# A nanobody interface with a Chlorobiales phosphatase domain

The target is a phosphotyrosine protein phosphatase I domain-containing protein from Chlorobiales.

Target sequence: MKRSILFLCTANAIRSQIAHALLESLSADFVVYSAGVTPVRTIDKLTFQTLREIGVDISSHRTSDIEEFRHVTLDILITMSATAYRDCPRWLYENEQLICGHWGFEDISGRGAARFRELRDHIMLHLRAFLAEYRPELSRDELAALVRKFTR

Starting nanobody, numbered sequentially along the chain: QVQLVESGGGLVQPGGSLRLSCAASGITFSGASMGWYRQAPGKQRELVARSLYRGPARYADSVKGRFTISRDNDKSTVYLQMNSLKPEDTAVYYCNIIAYDDSLDRVVTSWGQGTQVTVSS

Predicted starting complex, target first:
Amino acid sequence: MKRSILFLCTANAIRSQIAHALLESLSADFVVYSAGVTPVRTIDKLTFQTLREIGVDISSHRTSDIEEFRHVTLDILITMSATAYRDCPRWLYENEQLICGHWGFEDISGRGAARFRELRDHIMLHLRAFLAEYRPELSRDELAALVRKFTR
Amino acid sequence: QVQLVESGGGLVQPGGSLRLSCAASGITFSGASMGWYRQAPGKQRELVARSLYRGPARYADSVKGRFTISRDNDKSTVYLQMNSLKPEDTAVYYCNIIAYDDSLDRVVTSWGQGTQVTVSS
């Protein structure tokens, strides 16, 4: 049975979309979601472009509001921005079964393609390192410790 | 490019009401997500309410039932109606916009200058 993981950032247009797409491309062991605490209507053009450069197509992705997930059972929540961490709804933190982690990455809104490629590659390395230690057989406590180990 | 102008702050007695306005220019308002944040002296800025480009409004627990966010897309303005005000609502209130700029194909973010709300007996 696959574990569910949600990547949460501010707008769901850059960081959480990159993490969403890359984890889906790297592993079949997860059901992957992404959302924003203040989503925008459209994913940033450079997010599409820089992922396509490495063969990852997210044309089917859309931005989502974190509140849309109130009735979705989630195993893991990863916040990726300081704003997402601060503005995360209480109903997520009050869920004692939810494993929460913070894997913070810089806000690069408005930056050029080179900066987006650096962010993409940095997220990729982080996910690969996590996946190298991940096994589906991990207990909840072991998984929580692993998620916390990758805090940044 | 994107400019936000807040207004409507002031001094009120506990139990009173105020209505804040935030007028936006330089962006397509109907596709934007906007929020009101507040910062009390010595505290971190906190979310009060959000008016998303779609979907229902969202509120901090401390203001639910007392504050109402609304928007007028024709006037490119978001409002915060604040009723039953308490001394702990005293803060500078900031308007924030996060939107996709169609001319740039990029996400943009902007903050207003803030408007003071003081609730004092």
């Amino acid at each position: 049975m696959k574990r569910s993981i949600l990547f949460l950032c501010t707008a769901n247009a850059i960081r959480s979309q990159i993490a969403h797409a890359l984890l889906e491309s790297l592993s079949a062991d997860f059901v992957v979601y992404s959302a924003g605490v203040t989503p925008v209507r459209t994913i940033d053009k450079l997010t599409f472009q820089t992922l396509r450069e490495i063969g990852v197509d997210i044309s089917s992705h859309r931005t989502s509001d974190i509140e849309e997930f109130r009735h979705v059972t989630l195993d893991i929540l990863i916040t990726m921005s300081a704003t997402a961490y601060r503005d995360c709804p209480r109903w997520l933190y009050e869920n004692e079964q939810l494993i929460c982690g913070h894997w913070g990455f810089e806000d690069i809104s408005g930056r050029g393609a080179a900066r987006f490629r650096e962010l993409r590659d940095h997220i990729m390395l982080h996910l690969r390192a996590f996946l190298a230690e991940y096994r589906p057989e991990l207990s909840r406590d072991e998984l929580a410790a692993l998620v916390r180990k990758f805090t940044r | 490019q994107v400019q936000l102008v807040e207004s409507g702050g002031g001094l009120v007695q506990p139990g009173g009401s105020l209505r804040l306005s935030c007028a936006a220019s330089g962006i397509t308002f109907s596709g934007a997500s906007m929020g009101w944040y507040r910062q009390a002296p010595g505290k971190q800025r906190e979310l009060v309410a959000r008016s998303l480009y779609r979907g229902p409004a969202r509120y901090a627990d401390s203001v639910k039932g007392r504050f109402t966010i609304s928007r007028d897309n024709d006037k490119s303005t978001v409002y915060l109606q604040m009723n039953s005000l308490k001394p702990e609502d005293t803060a500078v209130y900031y308007c924030n916009i996060i939107a996709y700029d169609d001319s740039l194909d990029r996400v943009v973010t902007s903050w207003g200058q803030g408007t003071q709300v003081t609730v004092s007996s």

All structures and changes in binding described here are computed, not measured.

## The target's V37–T42 loop

The first candidate is R50L, in the binder's CDR2, where R50 rests against target V37 and hydrogen-bonds to its backbone. The predicted effect on binding is positive, so L50 enters the running best. Leucine lies against target T38, while binder R58 takes over the bond to V37. That handover may let position 50 offer a nonpolar surface at little cost.

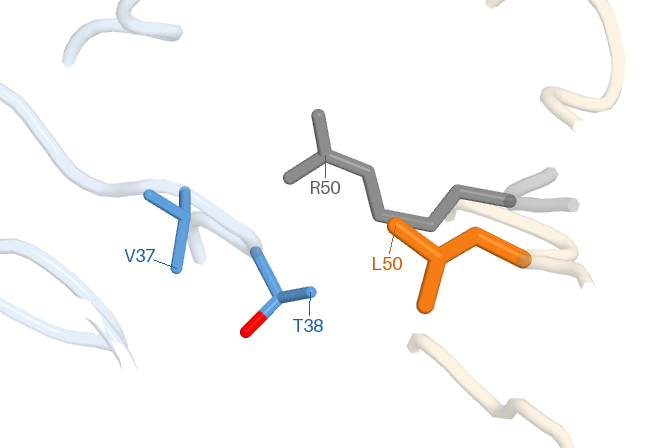
R50L beside target V37 and T38, with the old side chain gray, the new one orange and target residues blue. Each close-up shows one of several predicted models, with close polar atoms joined by dashes; only those that persist from model to model count as bonds in the text.

Y100N replaces a CDR3 tyrosine that leans on target T42. This variant's affinity is estimated to be higher than that of the running best, and N100 is kept. Asparagine nestles against target V40, R41 and T42, hydrogen-bonding to the backbone of the last two and to the T42 side chain. A short amide, able to both donate and accept hydrogen bonds, probably suits this loop better than a ring.

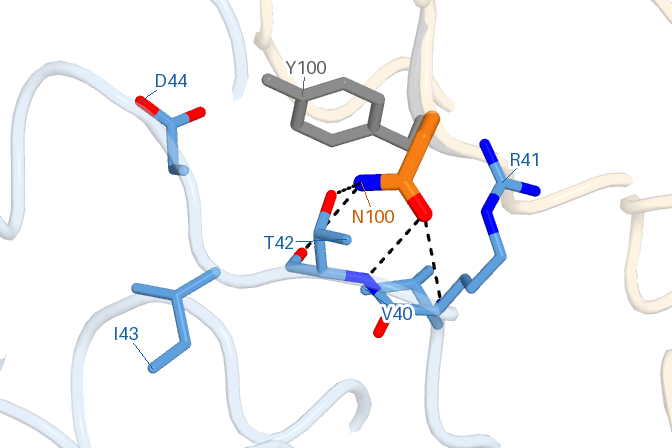
Y100N with target residues V40 through D44.

## CDR3 at target D44

R106I replaces a CDR3 arginine that lies against target D44 and L46, forms a salt bridge with D44 and hydrogen-bonds to the R111 backbone. With this replacement, the running best is predicted to remain by far the better binder. The variant cannot be placed reliably on the target, perhaps because isoleucine can supply neither polar interaction.

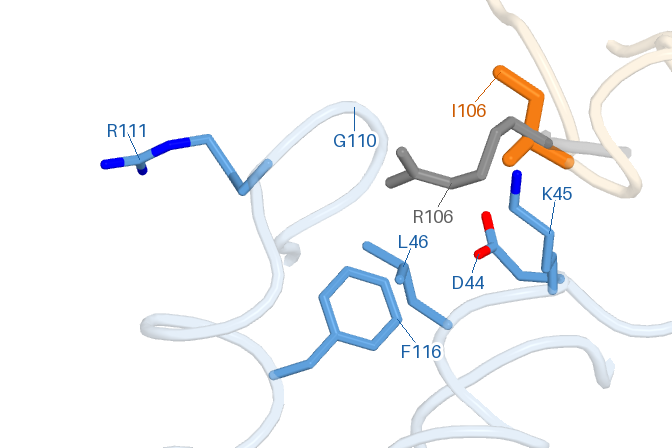
R106I laid onto the earlier design's pose, near target D44, L46 and R111.

R106K keeps a positive charge at the position that meets target D44, L46 and R111. The computed effect on binding is strongly negative. Lysine settles against target G110 without arginine's contacts, and binder D105 loses its backbone bond to target K45. Charge alone seems insufficient: arginine's broad guanidinium group can bridge partners that a single amine may not.

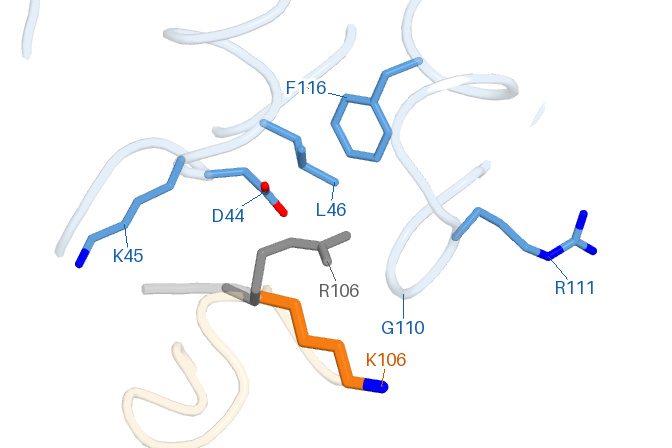
R106K near target D44, K45, L46, G110 and R111.

## Around target R41 and T38

G31D adds a side chain in CDR1, where glycine only grazes target R41. The variant's estimated affinity is close to that of the running best, so G31 stays. Aspartate does form a salt bridge with R41, but shedding water from both charges may cancel the benefit.

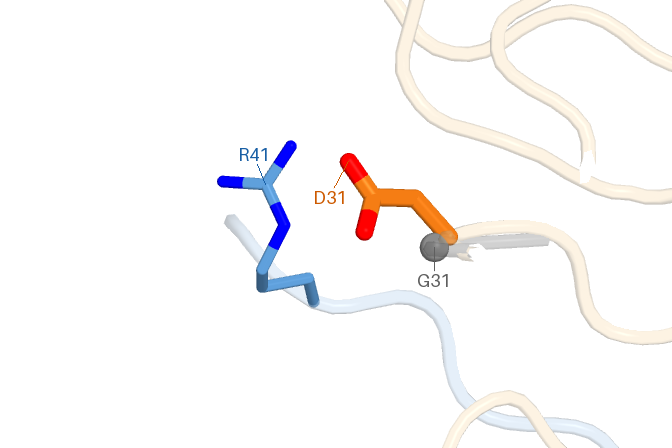
G31D beside target R41.

I98L/R106Q pairs two CDR3 replacements: I98 sits against target T38 and V40, and R106 holds target D44, L46 and R111. The running best is expected to stay the better binder. L98 keeps both neighbors and adds target A11. Q106 still touches D44 and L46 but lacks the salt bridge and backbone bond. That loss is the likelier cause, although the two replacements cannot be separated here.

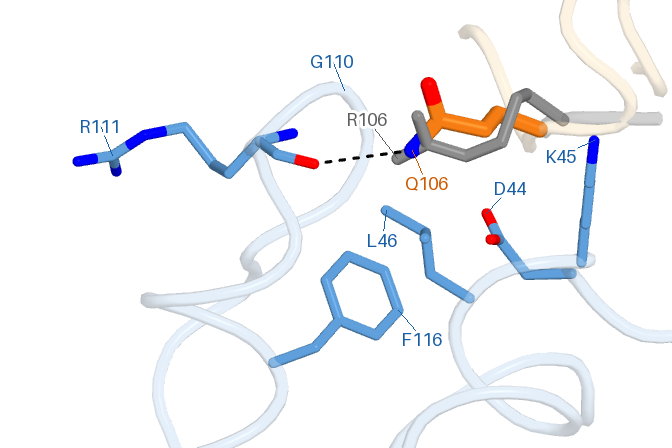
R106Q near target D44, L46 and R111.

I98D puts a charge where the binder's isoleucine meets target T38 and V40. Its predicted effect on binding is sharply negative, and no dependable bound arrangement emerges. Enclosing a carboxylate beside these uncharged, methyl-bearing side chains is probably costly.

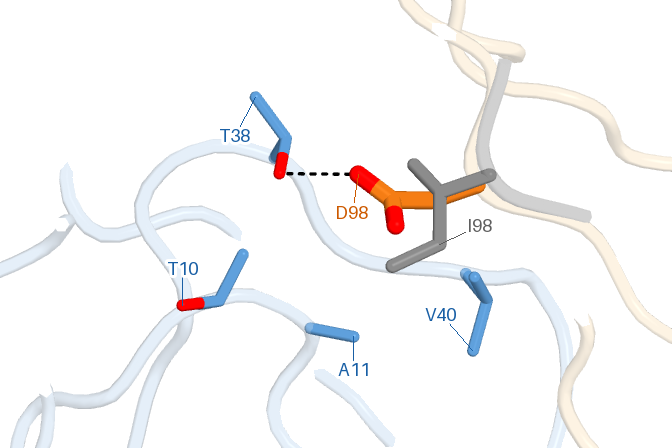
I98D near target T10, A11, T38 and V40.

## CDR2 and CDR3 from target V37 to D65

R58K changes a CDR2 arginine that hydrogen-bonds to the target's V37 backbone, forms a salt bridge with D65 and touches E67. The variant's affinity is estimated to exceed that of the running best, and K58 carries forward. Lysine preserves both polar interactions and drops the E67 contact. Its slimmer tip may fit more easily, but the contacts alone do not explain the gain.

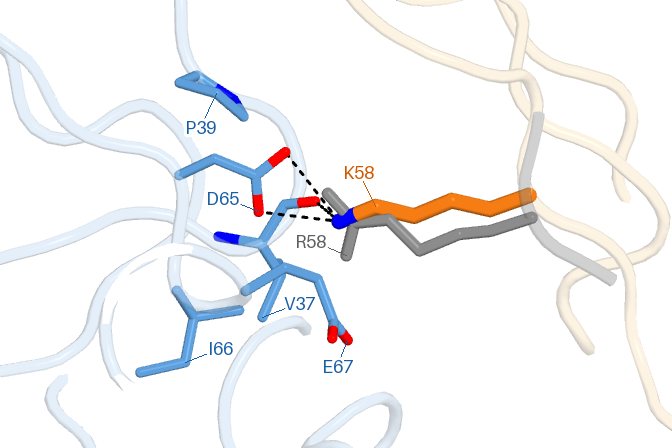
R58K with target V37, D65 and E67.

L50W enlarges a binder leucine that now only brushes target V37 and T38. The variant is predicted to match the running best, which retains L50. Tryptophan presses on T38 and binder L52 gains a contact with target P39, but binder I98 loses T38. The extra bulk appears to redistribute packing without improving it.

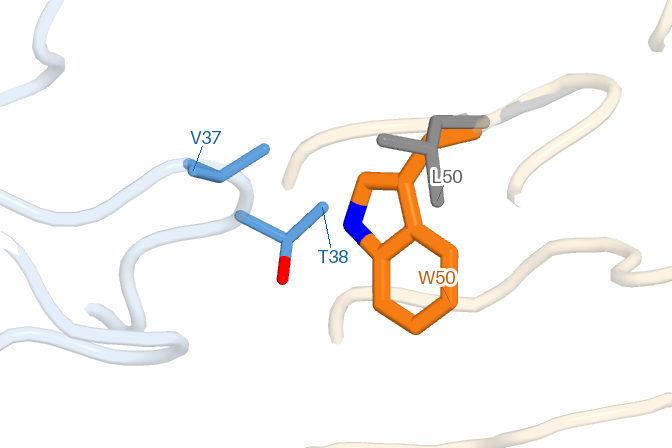
L50W beside target V37 and T38.

K58S shortens the binder side chain linking target D65 and the V37 backbone. The modelled effect on binding is strongly negative, leaving the variant without a trustworthy position on the target. Serine presumably lacks the reach and charge that both lysine and arginine provide.

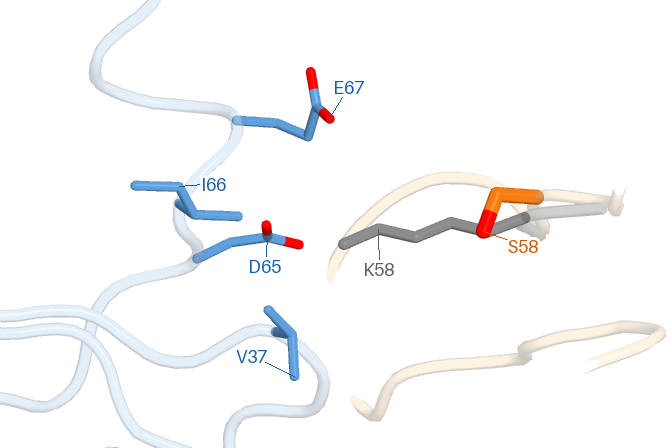
K58S laid onto the earlier design's pose, near target V37, D65 and E67.

N100D swaps amide for carboxylate in the binder residue bonded to the backbone of target R41 and T42. The variant's estimated affinity falls far below that of the running best. Aspartate gains a salt bridge with R41 and keeps the T42 side-chain bond, but both backbone bonds vanish. Its inability to donate hydrogen bonds is the likely problem.

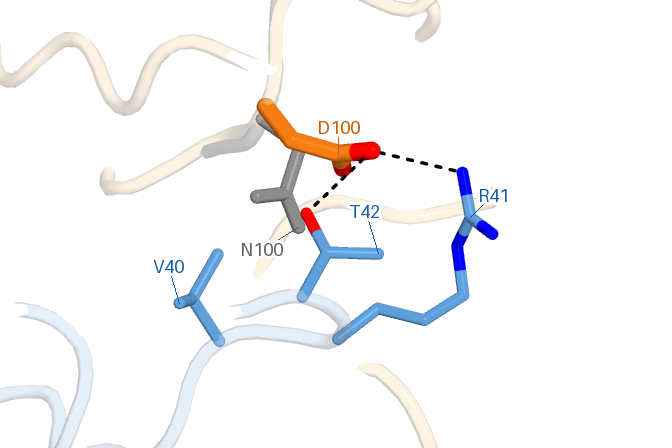
N100D with target V40, R41 and T42.

## Target D44 and the T38–R41 stretch

R106K returns, now alongside binder K58, again replacing the arginine that engages target D44, L46 and R111. The running best is predicted to be much the better binder. Lysine merely skims target D44 and G110, reinforcing the inference that the site needs arginine's geometry as well as its charge.

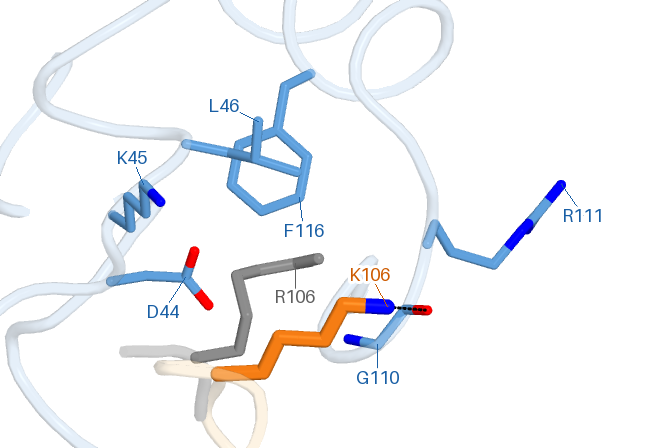
R106K near target D44, L46, G110 and R111.

S33N/S103G changes a CDR1 serine bonded to the target's P39 backbone and a CDR3 serine with no lasting target contact. The computed effect on binding is positive, and both replacements are kept. N33 touches target T38 and bonds to the backbone of both T38 and P39, while G103 stays clear and binder I98 loses its contacts. The added bond is a plausible cause, but glycine could also help CDR3 bend, and neither replacement is tested alone.

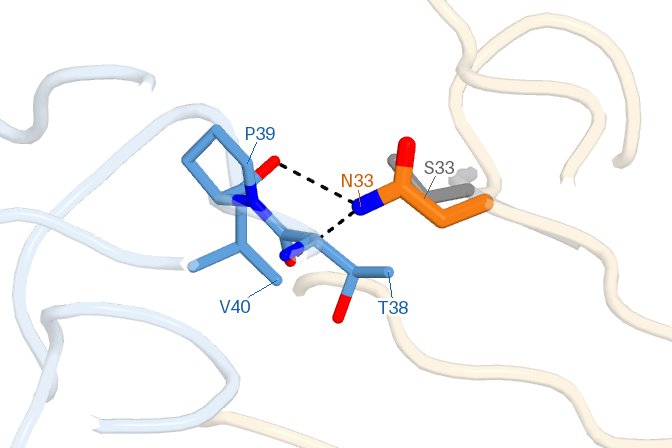
S33N with target T38, P39 and V40.

Y53F removes the hydroxyl from a CDR2 ring lying against target V40 and R41. Estimated affinity is about level with that of the running best, so Y53 remains. Phenylalanine makes the same contacts, suggesting that the hydroxyl contributes little.

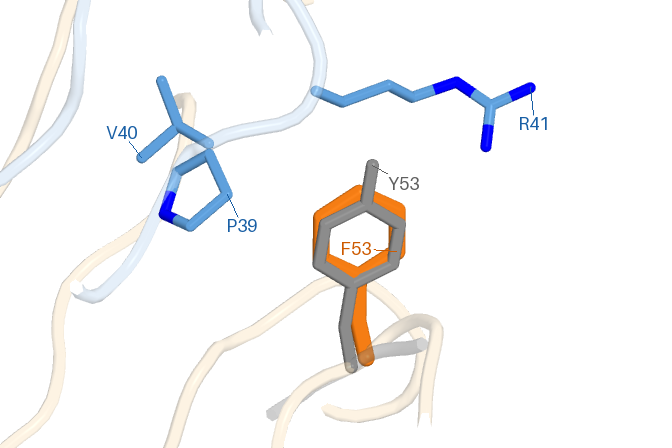
Y53F beside target P39, V40 and R41.

N33H puts a ring in place of the binder amide bonded to the backbone of target T38 and P39. The running best is expected to remain the far better binder. Histidine keeps those bonds, and CDR3 even gains interactions, so the contacts leave this result unexplained.

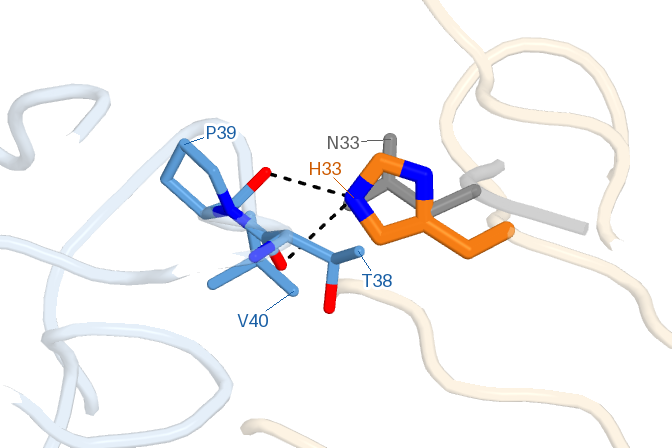
N33H with target T38, P39 and V40.

## Target D87, D107 and D44

L50R/T109R introduces two arginines: binder L50 rests on target T38, and T109, in CDR3, lightly touches target D107 and S109. The predicted effect on binding is neutral, and neither is kept. R50 forms a salt bridge with target D87, and R109 with target D107. However, R109 also approaches the like-charged target R15, and binder K58 loses its bond to target V37, so gains and losses may cancel.

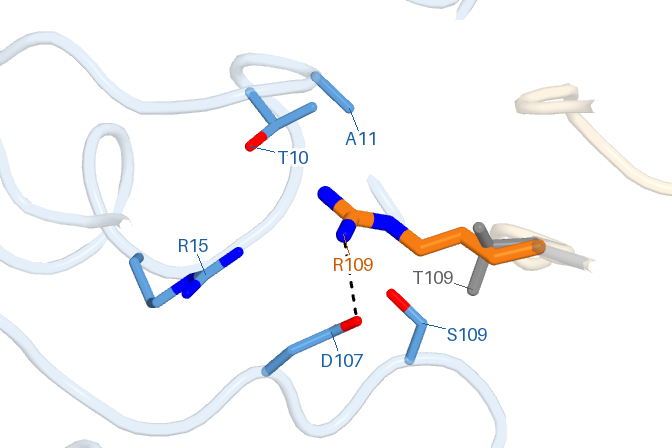
T109R near target T10, R15, D107 and S109.

R106V puts a small branched side chain in place of the binder arginine contacting target D44, L46 and R111. The variant's affinity is estimated to be lower than that of the running best, so R106 stays. Valine touches only D44. Losing arginine's polar interactions probably hurts again, though the contacts do not show why valine suffers less than isoleucine or lysine.

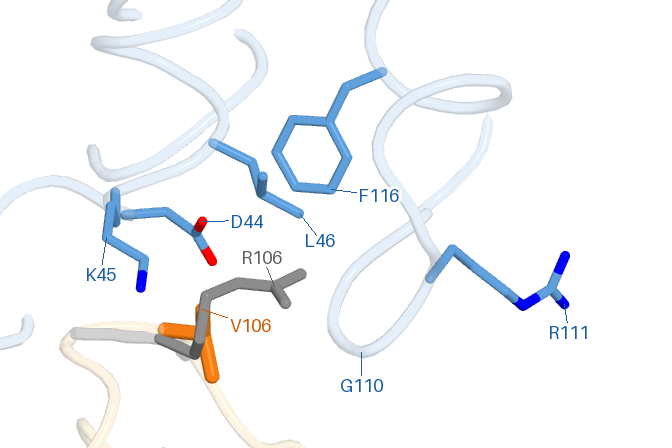
R106V near target D44, L46 and R111.

## The whole interface

The best design overall carries S33N/R50L/R58K/Y100N/S103G. It is predicted to bind far better than the starting nanobody, with a confidently modelled interface.

Final sequence: QVQLVESGGGLVQPGGSLRLSCAASGITFSGANMGWYRQAPGKQRELVALSLYRGPAKYADSVKGRFTISRDNDKSTVYLQMNSLKPEDTAVYYCNIIANDDGLDRVVTSWGQGTQVTVSS

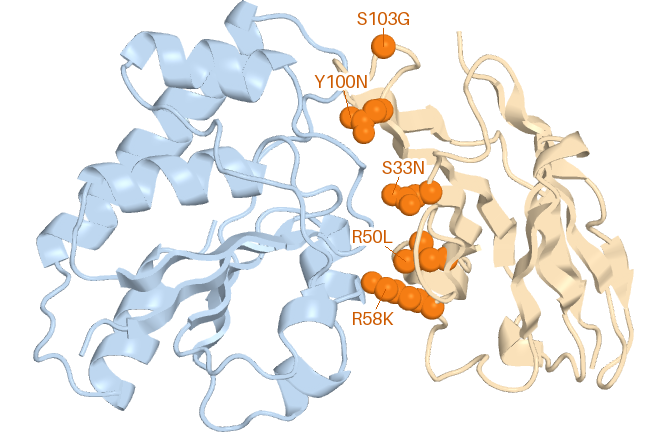
The final complex, with the target pale blue, the binder pale orange and side chains that differ from the start as orange spheres.

The predictions favor a binder that hydrogen-bonds to the backbone of the target's V37–T42 loop. Asparagine suits binder position 100 and, with less certain credit, position 33. Position 58 wants a long, positive side chain, preferably lysine, to link target V37 and D65. Position 106 wants arginine for target D44 and the R111 backbone. Leucine or tryptophan at binder position 50 and tyrosine or phenylalanine at 53 supply packing against the loop.

The predictions argue against replacing binder R106, shortening position 58 to serine, or placing histidine at 33 or aspartate at 98 or 100. They also give little reason to chase extra salt bridges: those made from binder positions 31, 50 and 109 bring no net computed gain, and the one from position 100 comes at the expense of backbone hydrogen bonds that seem to matter more.